# Nanobody mutations against the PriA helicase

The target is the bacterial replication restart DNA helicase PriA, possibly a single domain of it: MATSLHCFNCNKELTFPGNVGRRDECPHCRSDVHVCKNCEHYDVKVYNECRETQADVVREKDRANFCDYFTPRKGANSAEDKKAALRAAAEALFKKK

The starting nanobody, numbered sequentially like the target: QVQLVETGGGLVQAGGSLRLSCATSGFSIKYNMMGWYRQAPGKERELVASIDEDGDTYYADSVKGRFTISRDNAKNTISLEMNSLKPDDTAVYYCNIIYADGTEPDNWGQGTQVTVSS

Structure prediction before any mutation:
Amino acid sequence: MATSLHCFNCNKELTFPGNVGRRDECPHCRSDVHVCKNCEHYDVKVYNECRETQADVVREKDRANFCDYFTPRKGANSAEDKKAALRAAAEALFKKK
Amino acid sequence: QVQLVETGGGLVQAGGSLRLSCATSGFSIKYNMMGWYRQAPGKERELVASIDEDGDTYYADSVKGRFTISRDNAKNTISLEMNSLKPDDTAVYYCNIIYADGTEPDNWGQGTQVTVSS
């Protein structure tokens, strides 16, 4: 079964014939692919930005790692432009009285 | 676990300056928008400055031109340089992450007290 995910850096769809290799790079932007920011467990709201509590601490969330719990995030990084959403959230907070 | 430690507050006369620092652990500021908030007695906590992942900065109108937020990703710290301080700036100052969904963070530091005397 092929594995697919969207690159955290350029948001293009990547497809691999098997599992994502620990040294794989995005063919479009050359970012590492086996990274926390491409992982299903990645969550900025929790400790270590990772919902998998058994995983070791990873400091570089956008660099290749040796995490055994890496699970490619499913679906598009899609409809939500994270940068635009952050700017809107901050604007709302500044206008709050 | 996530920790935020604010330092640099103190008592200063109106027109004075202070530089606040925020040391973070348990997450990396590098990938996140960060902000400085303040809370005066009897008021809600309000955002006064933010800095995004790319280093772009934004400010509340009440502090624009007087405060400068900065980040040091290598040290996992953010700072707030405060100039031309006014008595209305008196508050406990806090740092935290800003979430894209607009929700308030659950974890807060103790803050650092800034008191501006007239």

Every structure and effect described here is predicted, and none comes from a binding measurement.

## K30→R and Y31→H

In the binder's CDR1, K30 forms a salt bridge with target E60. Y31 lies against target K37, E60, K61 and D62, hydrogen-bonding to the last two. How does mutating both compare with the reference, the best design so far?

Predicted binding is weaker, with no reliable pose. Histidine may fall short of tyrosine's partners, though neither mutation is tested alone.

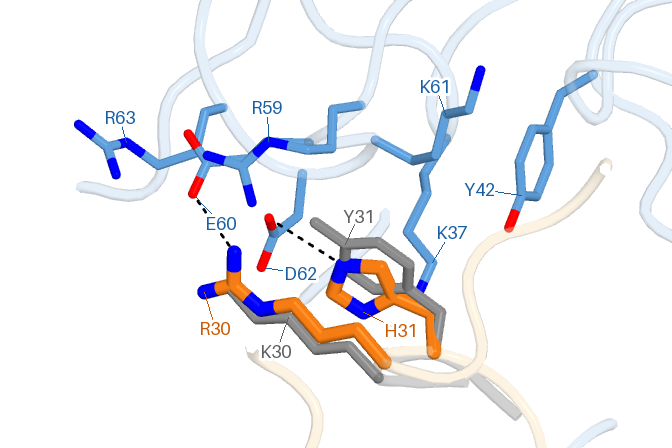
K30→R and Y31→H near target E60, K61 and D62, with old side chains gray, new ones orange and target residues blue. Only one of the repeated predictions is pictured each time, with dashes for its possible hydrogen bonds; only those that persist from model to model count as bonds in the text.

## N32→Y

N32 in CDR1 only grazes target V44 and E49. What does an aromatic ring do here?

The design underperforms in silico, and its placement is uncertain. A rigid, bulky ring may fit this spot poorly.

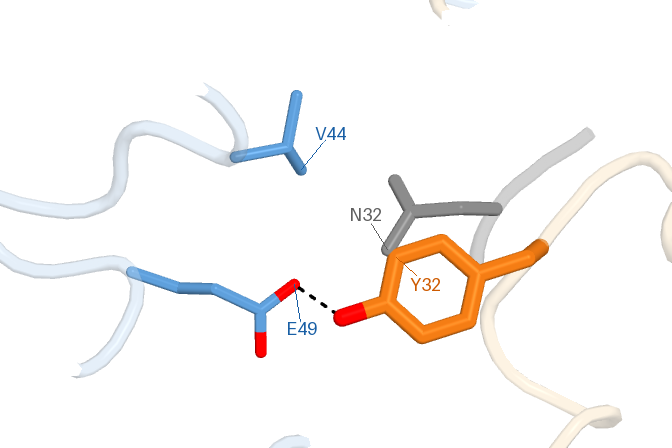
N32→Y beside target V44 and E49.

## A100→P and D101→Y

In CDR3, A100 rests on target A85 and L86, while D101 pairs with target K45. What follows from proline and tyrosine?

Predicted affinity is lower, and no pose is dependable. Losing the negative charge or constraining the loop could each be responsible.

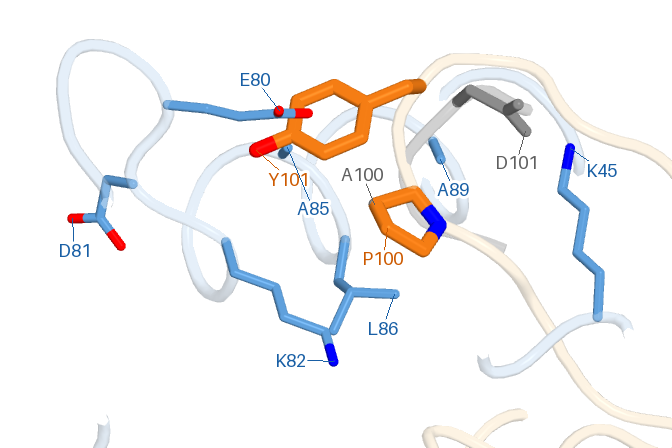
A100→P and D101→Y, overlaid on the earlier pose, near target K45, A85 and L86.

## S28→I and I98→F

The backbone of CDR1's S28 hydrogen-bonds to target E49, and CDR3's I98 brushes target L86 and L93. How do larger hydrophobic residues fare?

The pair is predicted to be severely damaging, leaving the binding mode unresolved. Crowding at either site is possible.

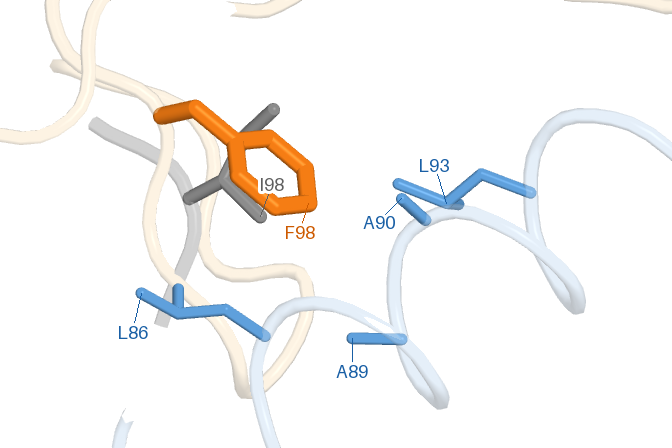
I98→F near target L86, A89, A90 and L93.

## G26→V and A100→G

G26 in CDR1 shares a backbone hydrogen bond with target N48, and A100 touches target A85 and L86. What happens when one gains a side chain and the other loses its own?

The combination is computed to be unfavorable, without a trustworthy pose. Valine may strain CDR1, or glycine may give up useful helix contact.

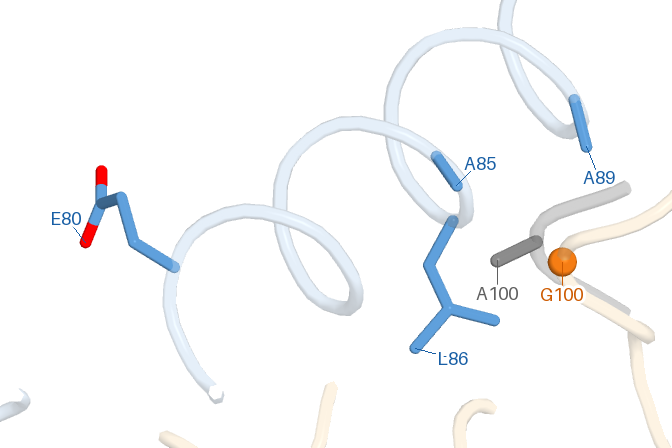
A100→G near target A85, L86 and A89.

## I97→P

I97 in CDR3 makes only faint contact with target V44. What is the effect of proline?

Predicted binding is stronger, and this design becomes the reference. P97 has no steady target contact, and binder F27 loses its packing against target E49. Contacts do not explain the gain; proline may stabilize a useful loop shape.

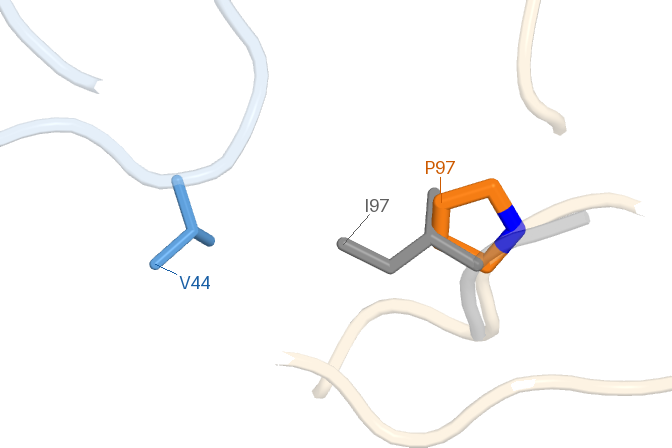
I97→P beside target V44.

## D101→E

Binder D101 forms a salt bridge with target K45. Does one extra methylene matter?

Predicted affinity is far lower, and the complex has no clear arrangement. The charge is unchanged, so the site probably depends on aspartate's length.

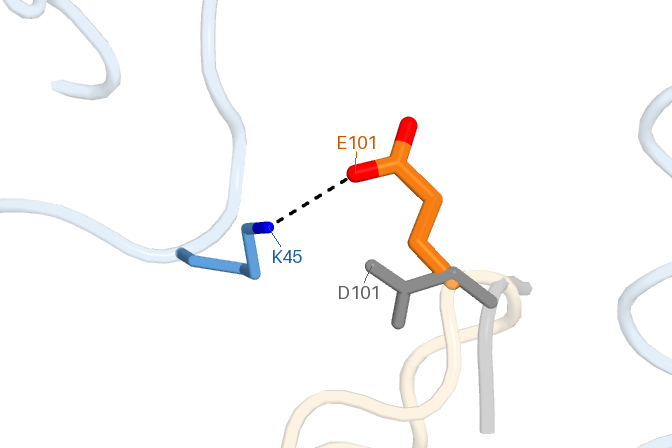
D101→E beside target K45.

## I98→L

Binder I98 now sits against A90 and L93 of a target helix. How does its isomer compare?

Leucine underperforms in silico. It keeps both contacts and adds target A89, so lost contacts are not the explanation. Isoleucine's branching may suit the loop better.

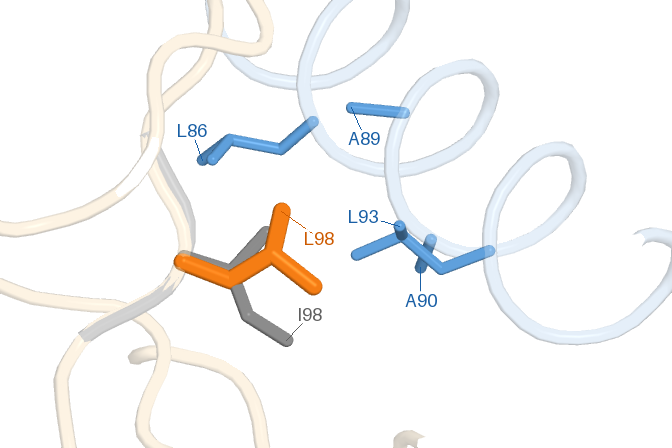
I98→L near target A89, A90 and L93.

## I98→F

What if binder I98, with its contacts to target A90 and L93, becomes phenylalanine with no accompanying mutation?

This is computed to be highly unfavorable, and no convincing pose emerges. The ring is probably too large, which could also account for the result with S28→I.

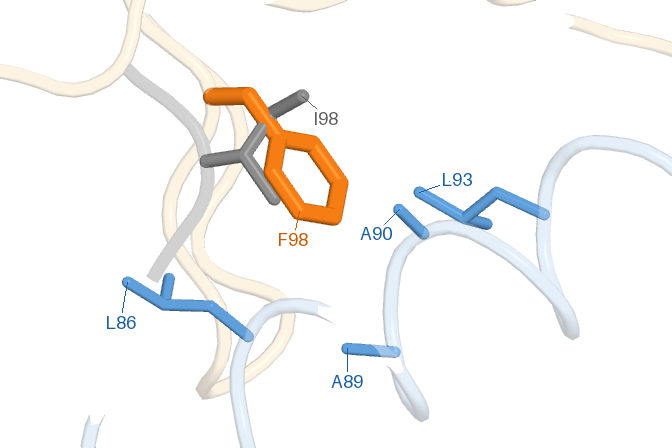
I98→F facing target L86, A89, A90 and L93.

## G26→D

Binder G26 meets target N48 backbone to backbone. What does an acidic side chain change?

Predicted binding is weaker. Yet the bond survives, D26 touches target Y47, and binder F27, S28 and N32 gain contacts with target E49 or R59. The contacts leave the loss unexplained, though the loop may need glycine's flexibility.

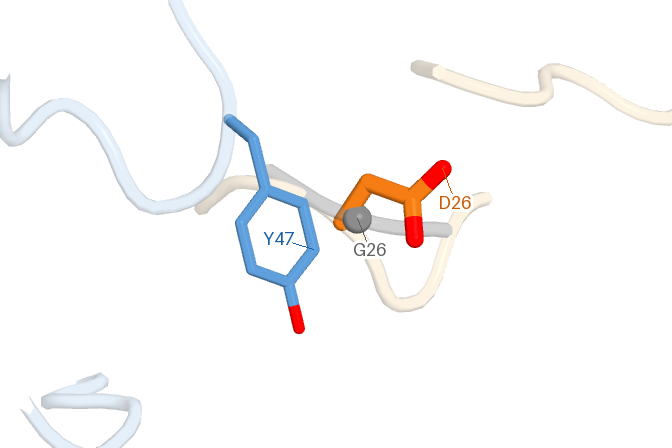
G26→D beside target Y47.

## S28→K and Y99→M

Binder S28 bonds through its backbone to target E49, and Y99 in CDR3 leans on target K45. How do two long, flexible replacements perform?

Predicted affinity drops sharply, and the pose is uncertain. Methionine lacks a flat face to lay along the lysine, but S28→K may share the responsibility.

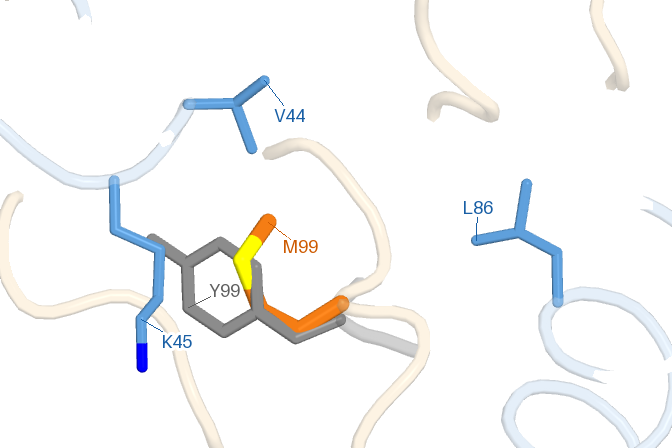
Y99→M near target V44, K45 and L86.

## N32→K and Y58→H

Binder N32 lightly touches target V44 and E49, while Y58 in CDR2 contacts target R87 and F94. What do lysine and histidine bring?

The design outperforms the reference in silico and replaces it, keeping P97. K32 nestles against V44 and E49 and forms a salt bridge with E49, while H58 retains tyrosine's partners. The new charge pair is a plausible cause, but neither mutation is isolated.

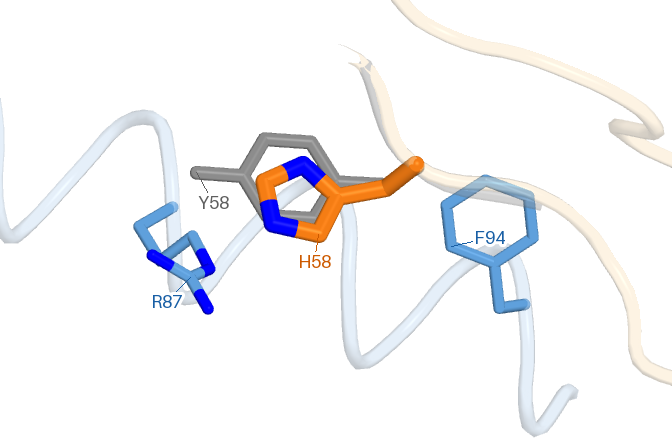
Y58→H beside target R87 and F94.

## T103→K

T103 in CDR3 hydrogen-bonds to target K45. What is the result of placing lysine here?

The mutation is predicted to be very damaging, with no settled pose. It probably swaps a hydrogen-bond acceptor for a charge that repels K45.

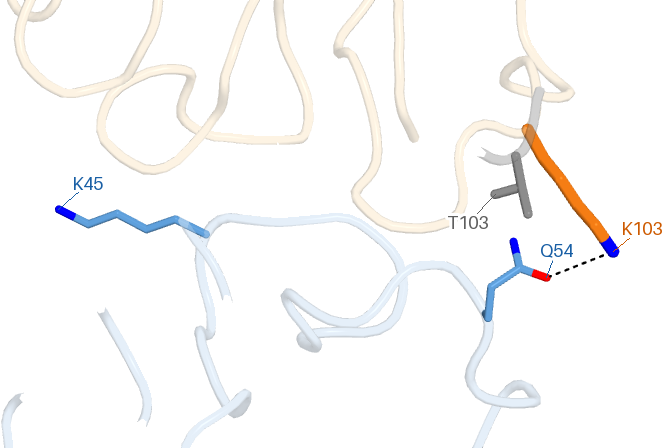
T103→K near target K45 and Q54.

## Y31→V and Y99→L

Binder Y31 engages target K37 and E60 through D62, and Y99 covers target V44 and K45. How do aliphatic residues compare?

Predicted binding is much weaker, and the nanobody cannot be placed reliably. Both rings and Y31's hydroxyl are gone, though each loss's share is unknown.

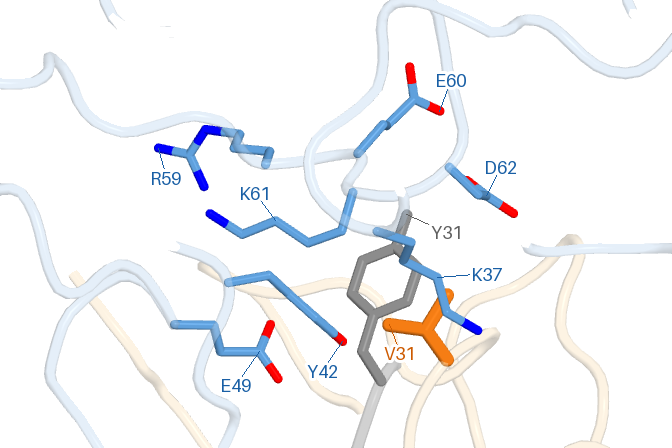
Y31→V near target K37, E60, K61 and D62.

## H58→R

Binder H58 lies against target R87 and F94. What does arginine do in its place?

It is predicted to be tolerated, with about the same result, so the reference keeps H58. R58 still touches F94 and forms a salt bridge with target E91, but approaches the like-charged R87. Attraction and repulsion may cancel.

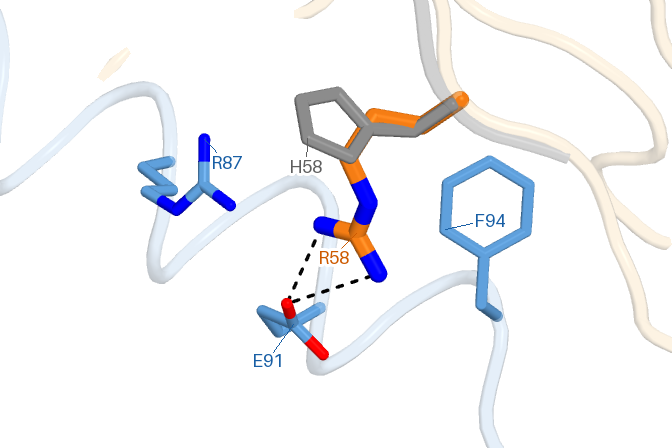
H58→R near target R87, E91 and F94.

## F27→Y

F27 in CDR1 just skims target E49. What difference does a hydroxyl make?

The mutation is predicted to be advantageous and joins the reference. Y27 contacts target K45 and E49, binder K32 gains a hydrogen bond to the target's V44 backbone, and I98 reaches target A89, although Y31 loses its packing with D62. A polar-tipped ring likely suits this charged loop.

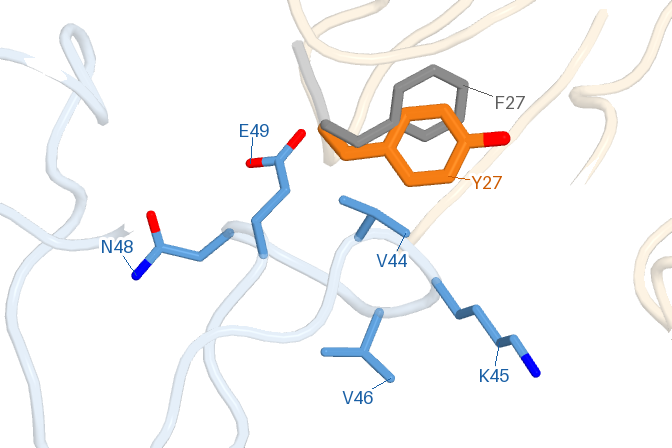
F27→Y near target V44, K45 and E49.

## D101→E with K32, H58 and Y27 present

Binder D101 still pairs with target K45. How does glutamate fare in this background?

It again underperforms badly in silico. E101 loses the salt bridge and only grazes target A89. Binder T103 touches K45 without its hydrogen bond, and A100 leaves target L86. The longer side chain seems to disturb several CDR3 contacts at once.

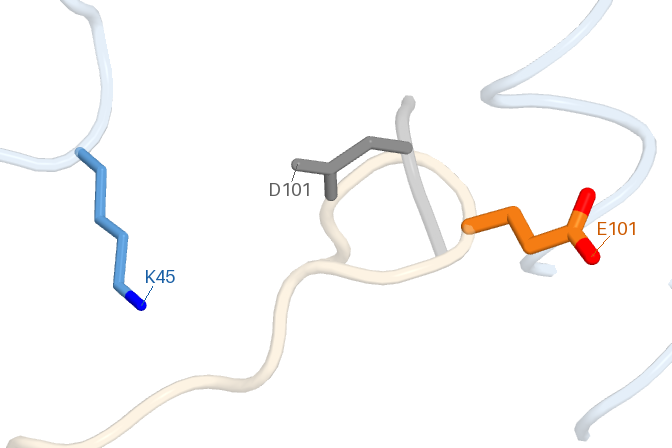
D101→E beside target K45.

## G26→D with K32, H58 and Y27 present

Binder G26 retains its backbone bond to target N48. What does aspartate do now that tyrosine is its neighbor?

Predicted affinity is much lower. D26 has no lasting target contact, binder Y27 and S28 lose their contacts with target E49, and V2 leaves target Y47. A few gains elsewhere do not compensate. As before, the loop may rely on glycine's backbone freedom.

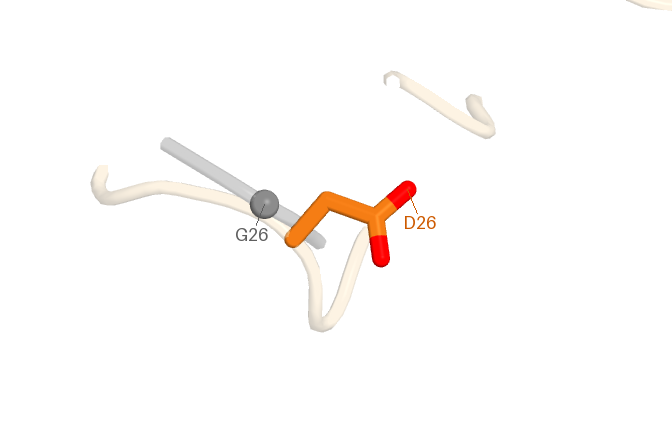
G26→D, with the old binder overlaid on the new pose and no target residue near enough to draw.

## I98→K

Binder I98 rests on target A89, A90 and L93. What happens with a charged side chain?

Lysine is computed to be strongly unfavorable, and no credible pose results. Burying its charge against this nonpolar helix face is probably costly.

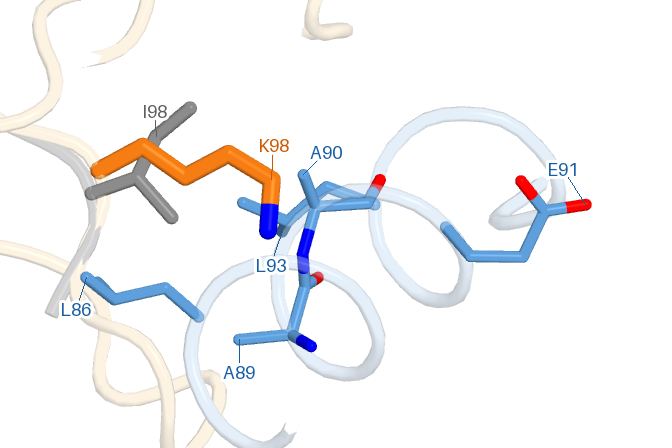
I98→K, overlaid on the earlier pose, near target A89, A90 and L93.

## The final design and the target's preferences

The best design carries F27→Y, N32→K, Y58→H and I97→P. It far outperforms the start in silico, and its interface is modelled with confidence.

Its sequence is: QVQLVETGGGLVQAGGSLRLSCATSGYSIKYKMMGWYRQAPGKERELVASIDEDGDTHYADSVKGRFTISRDNAKNTISLEMNSLKPDDTAVYYCNPIYADGTEPDNWGQGTQVTVSS

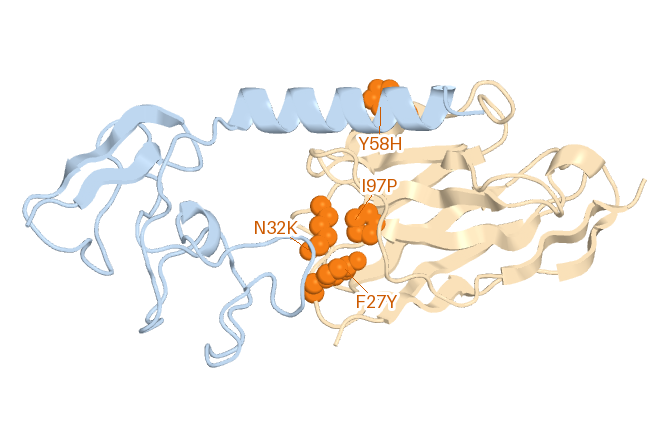
The final complex, with the target pale blue, the binder pale orange and the mutated side chains as orange spheres.

Along the target's charged loops, the predictions favor glycine at binder position 26, tyrosine at 27 and a lysine at 32 that reaches target E49, although that lysine arrives only together with H58. They also favor keeping S28, K30, Y31 and Y99, on evidence from paired mutations alone. Target K45 is best served by a short acid at binder 101 and threonine's hydroxyl at 103.

On the target's nonpolar helix face, the predictions favor isoleucine at binder 98 and, less certainly, alanine at 100, with proline at 97 perhaps shaping the loop. Binder M33, L47, S50 and A60 also touch this face, and D54 pairs with target K83, but all five are untested. Binder position 58, beside target F94, accepts histidine or arginine.

The predictions argue against aspartate at binder 26, tyrosine at 32, glutamate at 101, lysine at 103, and reshaping, enlarging or charging the side chain at 98. Extra contacts alone do not ensure stronger predicted binding.